# Minibinder design against a Brassiceae LRR protein

The target is an F-box/LRR-repeat protein 15/At3g58940/PEG3-like LRR domain-containing protein from Brassiceae.

Target sequence: MRFEIEEERGVSPLQILRMDANEIKKARTKWILYLPRNVYTSKTLVKLSLAGNRFVVDVPSLPCLPWLQTLVLLDVVYKDENSHVRLLADCPALSCLEVFRDMGDNVTRFIVKVPSLKSFTYSKLINIRDSGTSSLVLDSPGLRHLNLSDPFRDHGPIQNMPHLEMAYVHCKETTLDSA

Starting 67-residue binder: RRFRPPEDAEFAFAIELEDRAGRTWTLIVFFRPEDPDGAYAVILDSDGNELEEADFADQDELQEWLQ

Predicted starting complex, target first:
């Protein structure tokens, strides 16, 4: 098996390494890793990007990322149901959020309530049918760009975004025409 | 100049950081398929040039190195 870092137009090395559900189950048996706690309290970071399903997001009790503008979470695992909520609540300047989720990330309802957020990209890869309850709650009234790829339409109502300039919503075989 | 992954390396995880001064670090970690307990890590700059590399015998060594 060959692994390459892709350097052409916009392709991150992190995006090349997606795994199906069976490979994820096999791979998770070896290593569980955590960020150093001082990353969640950094006064200097403007961008943080994390990838890998052996990487656990475990947010300390007093996170503070006052300058963080871009957060990218690709196929990570969360310590508990609310770890992402605590992380996002302590990013007051966050303007760009990108999330890719796969099965078994330990969150059933993904909540994004970020007043400062201007751009949100959300993708959920499903190899096994979900229960049909909404799995995304989006309440970011300042949002200008939205890109959703949610094949089972597990998101709640998309409303209260008066500044929205562009929206792309991809469902399994359905394209949203009314944007 | 450019980092090339080992031929049979398996991706484990990655971290990318950028600070207010515009400095960037990318950490990429691979599992060694022939050594199930070991890993290889590299730190790259924004152009993909290798700044640092390290080998780890187990998870605890990597976790300590991240500090």

The site centres on target strand V46–A51 and the neighbouring loops, including W31–P36 and G52–F55. The binder's first strand pairs with that strand through backbone hydrogen bonds, while its helix lies against the W31 loop. All structures and binding outcomes here are computed, and none is measured. Substitutions are always in the binder, and the starting design is the first lead.

## 1. F31Y/G38S

Binder F31, on the second strand, rests against target W31 and R54; loop residue G38 grazes target W31. The pair is flagged as probably indistinguishable from the current lead in predicted binding and is not kept. The binder repositions, and Y31 hydrogen-bonds to target R54 but leaves W31, possibly an even trade.

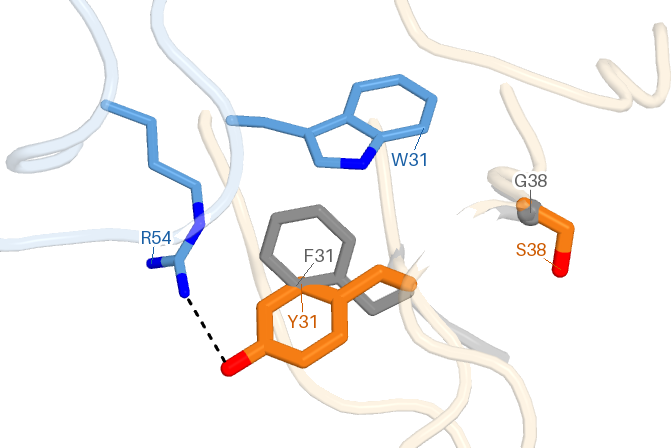
F31Y/G38S near target W31 and R54, with the old binder overlaid on the new pose (old side chains gray, new orange, target residues blue). Only one of the repeated predictions is pictured each time, with dashes for its possible hydrogen bonds; the text counts only contacts that most of the models share.

## 2. E16A/D19E/F31M/L62K

On the first strand, E16 forms a salt bridge with target K47 and D19 contacts target T44. F31 and helix residue L62 both meet target W31, and L62 also reaches target L33. For predicted binding, the set is harmful and is dropped. No reliable pose emerges. A lysine in a hydrophobic contact could be costly, but no substitution is isolated.

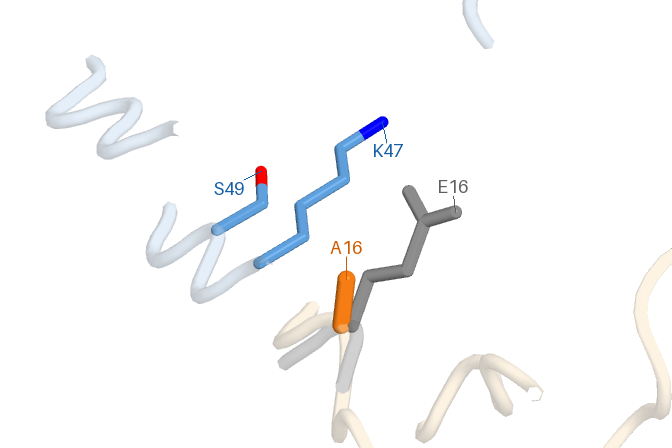
E16A near target K47 and S49, with the variant overlaid on the earlier pose.

## 3. E7M/D8N/F31L/G38F

Loop residues E7 and D8 make no lasting target contact, while F31 and G38 sit by target W31. Should these substitutions be made, recognition is predicted to stay much the same, so the lead stands. In an altered pose, L31 retains target W31, and binder P36 gains a backbone hydrogen bond to it. Binder E16 loses its salt bridge, which may therefore be dispensable.

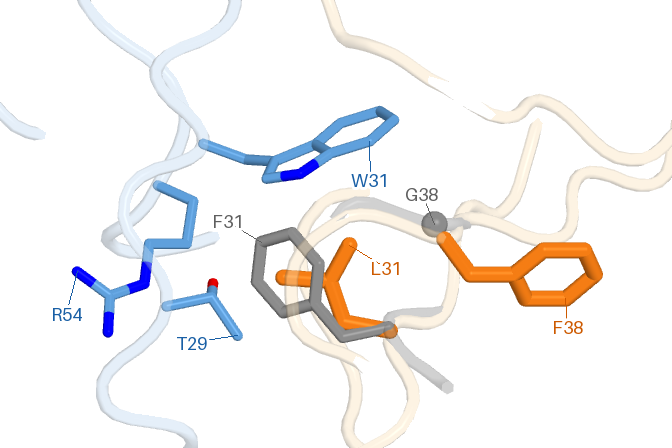
F31L/G38F near target T29, W31 and R54, with the old binder overlaid on the new pose.

## 4. F3H

Binder F3 lies in a loop with no consistent partner on the target. Predicted binding is probably no different from the current lead's, and F3 stays. Although the binder moves, H3 finds no partner either, which likely explains the tie.

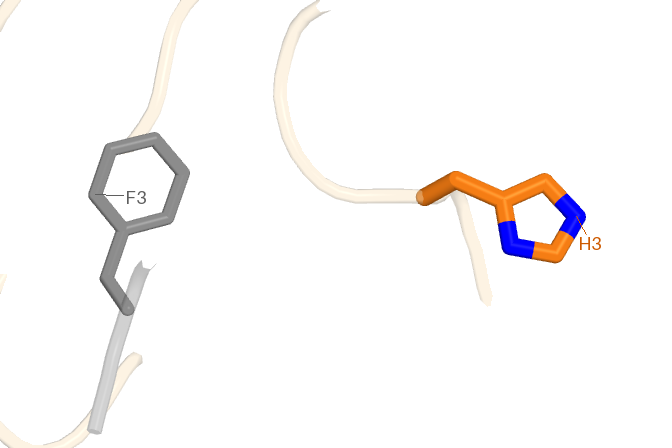
F3H, with the old binder overlaid on the new pose and no target residue close enough to draw.

## 5. F13D/Q67S

First-strand F13 lies against target L33 and F55, and terminal Q67 brushes target P36. The pair is predicted to benefit binding and becomes the current lead. With the binder reseated, D13 contacts target G52, R54 and F55, forming a salt bridge with R54 and a hydrogen bond to its backbone. Binder L66 also reaches target F55. S67 has no regular contact, so charge pairing by D13 is the likelier cause.

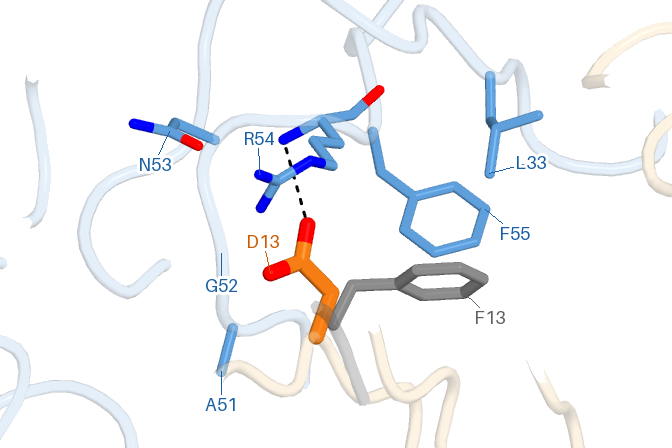
F13D beside target L33 and A51–F55.

## 6. D13R/F31I

Binder D13 pairs with target R54, and F31 touches target W31 and R54. With these substitutions, recognition is expected to deteriorate, so neither is kept. In a changed pose, R13 hydrogen-bonds to the backbone of target W31 and N53, but the salt bridge is gone and I31 only skims the target. Placing a positive charge near target R54 and losing the aromatic ring may both contribute.

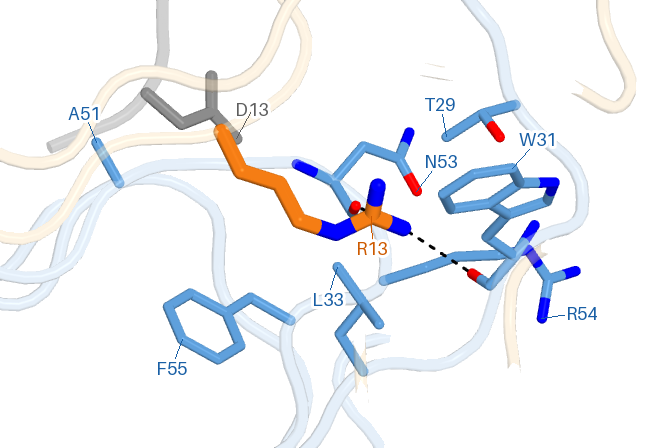
D13R among target W31, L33, N53, R54 and F55.

## 7. A9E/E10A/D19E/Q63G

Binder A9 and E10 have no stable contacts, and D19 touches target T44. Helix residue Q63 lies against target Y34 and hydrogen-bonds to its backbone. This candidate is flagged as far looser in predicted binding and is discarded. It cannot be placed reliably. Glycine removes the side chain that engages target Y34 and tends to destabilize helices, though the other substitutions may share responsibility.

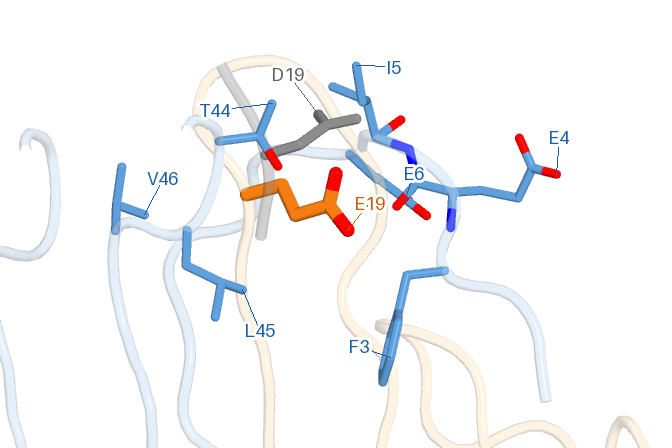
D19E near target F3–E6 and T44–V46.

## 8. E7A/D8G/L17A/G38A

First-strand L17 rests on target L45, G38 grazes target W31, and E7 and D8 lack regular partners. For predicted binding, the set is inconsequential and is not carried forward. A17 makes only faint contacts. New ones, from binder F11 to target K25 and binder Q59 to target I32, may compensate.

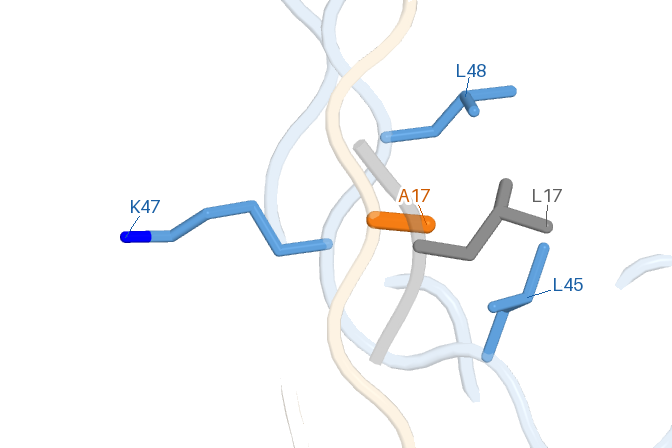
L17A beside target L45, K47 and L48.

## 9. L17F/D37S

Binder L17 contacts target L45, and loop residue D37 just reaches target W31. Should both change, recognition is predicted to continue essentially unaltered, so the lead remains. The binder settles differently, with F17 spanning target V39, L45 and L48, and S37 disengaged. Since alanine also gave a tie, position 17 seems tolerant of hydrophobic side chains of varied size.

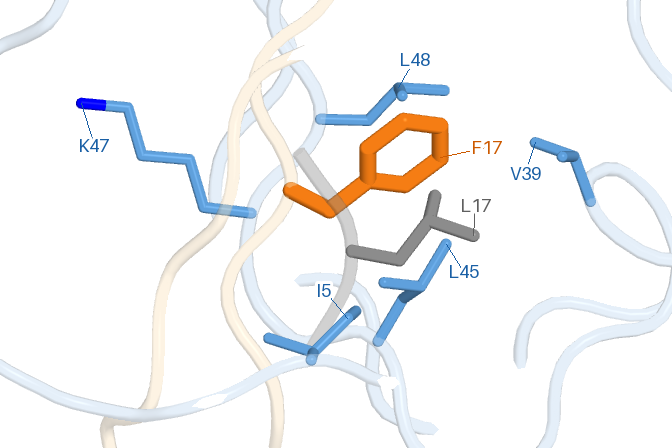
L17F among target V39, L45, K47 and L48.

## 10. D13E

Binder D13 engages both the side chain and the backbone of target R54. The substitution is predicted to bind more loosely than the current lead, so aspartate stays. E13 hydrogen-bonds to the backbone of target N53 and R54, but the binder moves and the salt bridge disappears. The charge is unchanged, which suggests that one extra methylene misplaces the carboxylate.

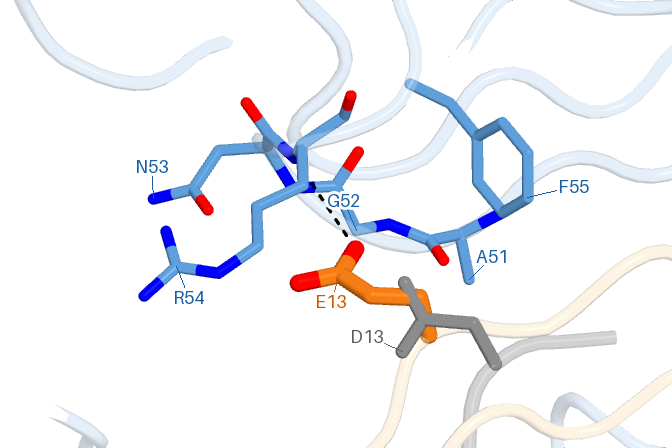
D13E beside target A51–F55.

## 11. L66I

Binder L66, at the end of the helix, touches target F55. For modelled binding, isoleucine is beneficial, and this candidate becomes the current lead. I66 contacts both target P36 and F55, and binder L17 gains target V39. The differently branched side chain probably fits this hydrophobic patch better.

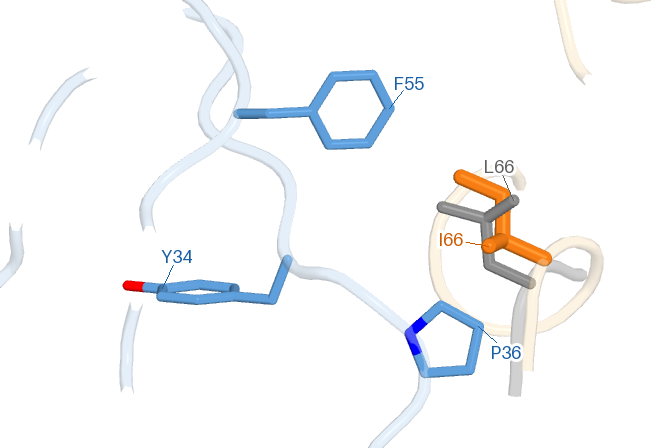
L66I near target Y34, P36 and F55.

## 12. R20H/A39G/F56L/Q63R

Binder R20, just past the first strand, lies against target T44, V46 and W67. Strand residue A39 contacts target W31, F56 brushes it, and Q63 binds target Y34. With this set, recognition is expected to deteriorate sharply, and it is dropped. In the altered pose, H20 keeps only target T44, G39 nearly loses target W31 although L56 gains it, and R63 disengages. Binder L62 and I66 lose contacts too, so the cost is probably cumulative.

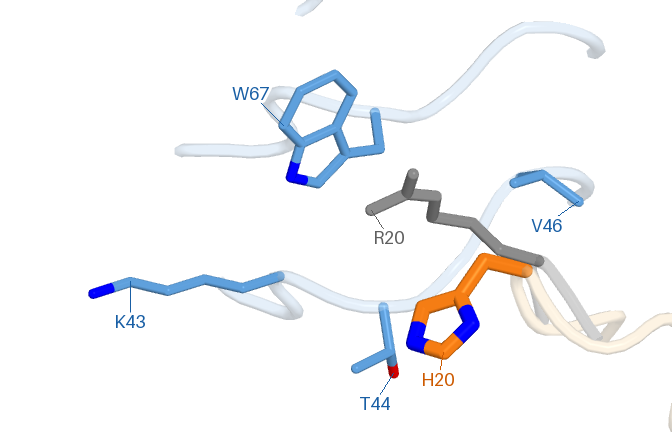
R20H near target K43, T44, V46 and W67.

## 13. A14R/L17N/E18R/Q63N

Binder A14 and E18 pair with the backbone of target A51, V46 and K47. L17 contacts target V39 and L45, and Q63 binds target Y34. Predicted binding is far looser than the current lead's, and nothing is kept. No dependable pose is found. Crowding at 14, polarity at 17 and repulsion between R18 and target K47 are plausible causes, as is the shorter reach of N63.

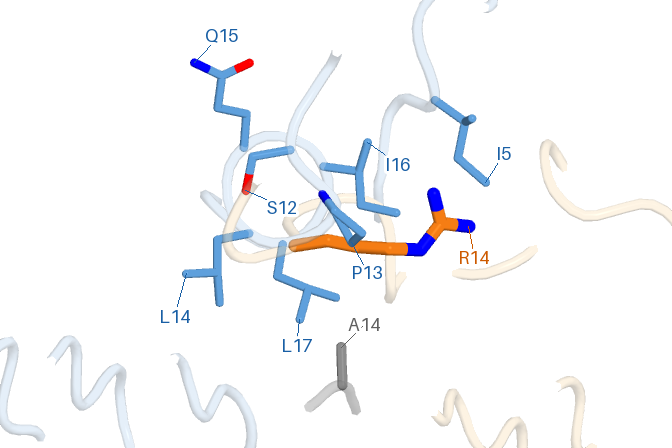
A14R near target I5 and S12–L17, with the variant overlaid on the earlier pose.

## 14. S46A

Binder S46 sits in a loop without a persistent target contact. For predicted binding, alanine is harmful, so serine stays. A46 grazes target R9, while binder P5 and F30 lose target I5 and F3, respectively. The contacts offer no clear explanation.

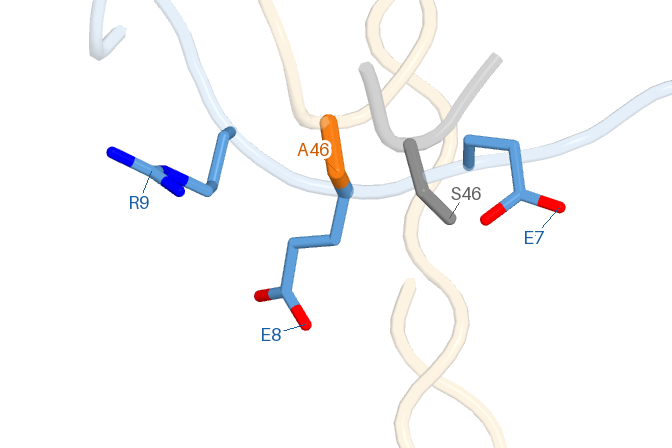
S46A near target E7, E8 and R9.

## 15. E16F/D19F/A57T/Q59N

Binder E16 pairs with the backbone of target S49, and D19 touches target T44. Loop residue A57 brushes target W31, while helix residue Q59 contacts it and hydrogen-bonds to the backbone of target I32. Should these substitutions be made, recognition is predicted to improve, and the candidate becomes the current lead.

F16 keeps the backbone pairing and covers target K47 and S49, while F19 covers target T44 and L45. T57 adds a backbone hydrogen bond to target K30, and N59 preserves the glutamine's contacts. Binder I66 trades target F55 for L33. Extra buried surface may help, but no substitution can be credited alone. The P5 and F30 contacts vanish here too, so their loss alone is unlikely to explain candidate 14.

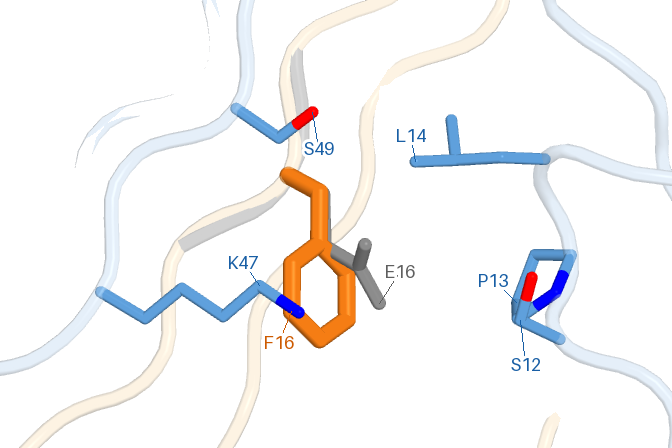
E16F near target S12–L14, K47 and S49.

## What this target wants from a binder

The best design overall is candidate 15, carrying F13D/E16F/D19F/A57T/Q59N/L66I/Q67S. It has a confidently modelled interface and far better predicted binding than the start.

Final sequence: RRFRPPEDAEFADAIFLEFRAGRTWTLIVFFRPEDPDGAYAVILDSDGNELEEADFTDNDELQEWIS

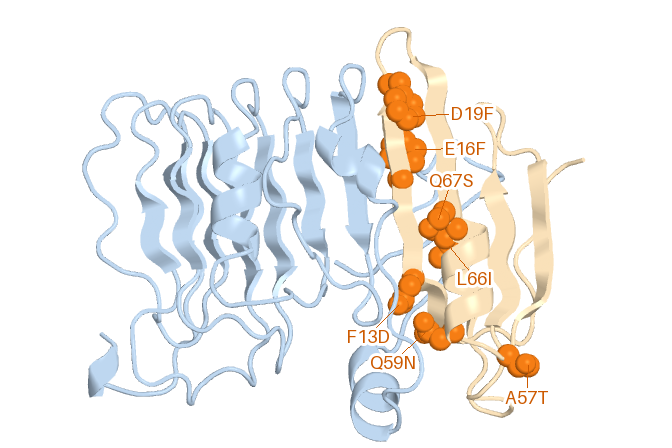
The whole final complex, with the target pale blue, the binder pale orange and side chains that differ from the start as orange spheres.

The predictions favor a strand that pairs with target T44–A51 through binder positions 14, 16, 18 and 20. Along it, they favor a short acidic side chain at 13 for target R54, hydrophobic residues at 15 and 17, and the long R20 reaching target W67. Phenylalanines at 16 and 19 are supported only as part of a set.

The rest of the modelled interface surrounds target W31 with binder F31, A39, N59 and L62, although position 31 tolerates tyrosine or leucine. Binder Q63 supplies a hydrogen bond to the backbone of target Y34, and isoleucine suits position 66 better than leucine.

The clearest substitutions to avoid are D13E and S46A, each predicted to weaken binding on its own. D13R, D19E, L62K, L17N and replacements of Q63 also warrant caution, though they appear only in unfavorable combinations.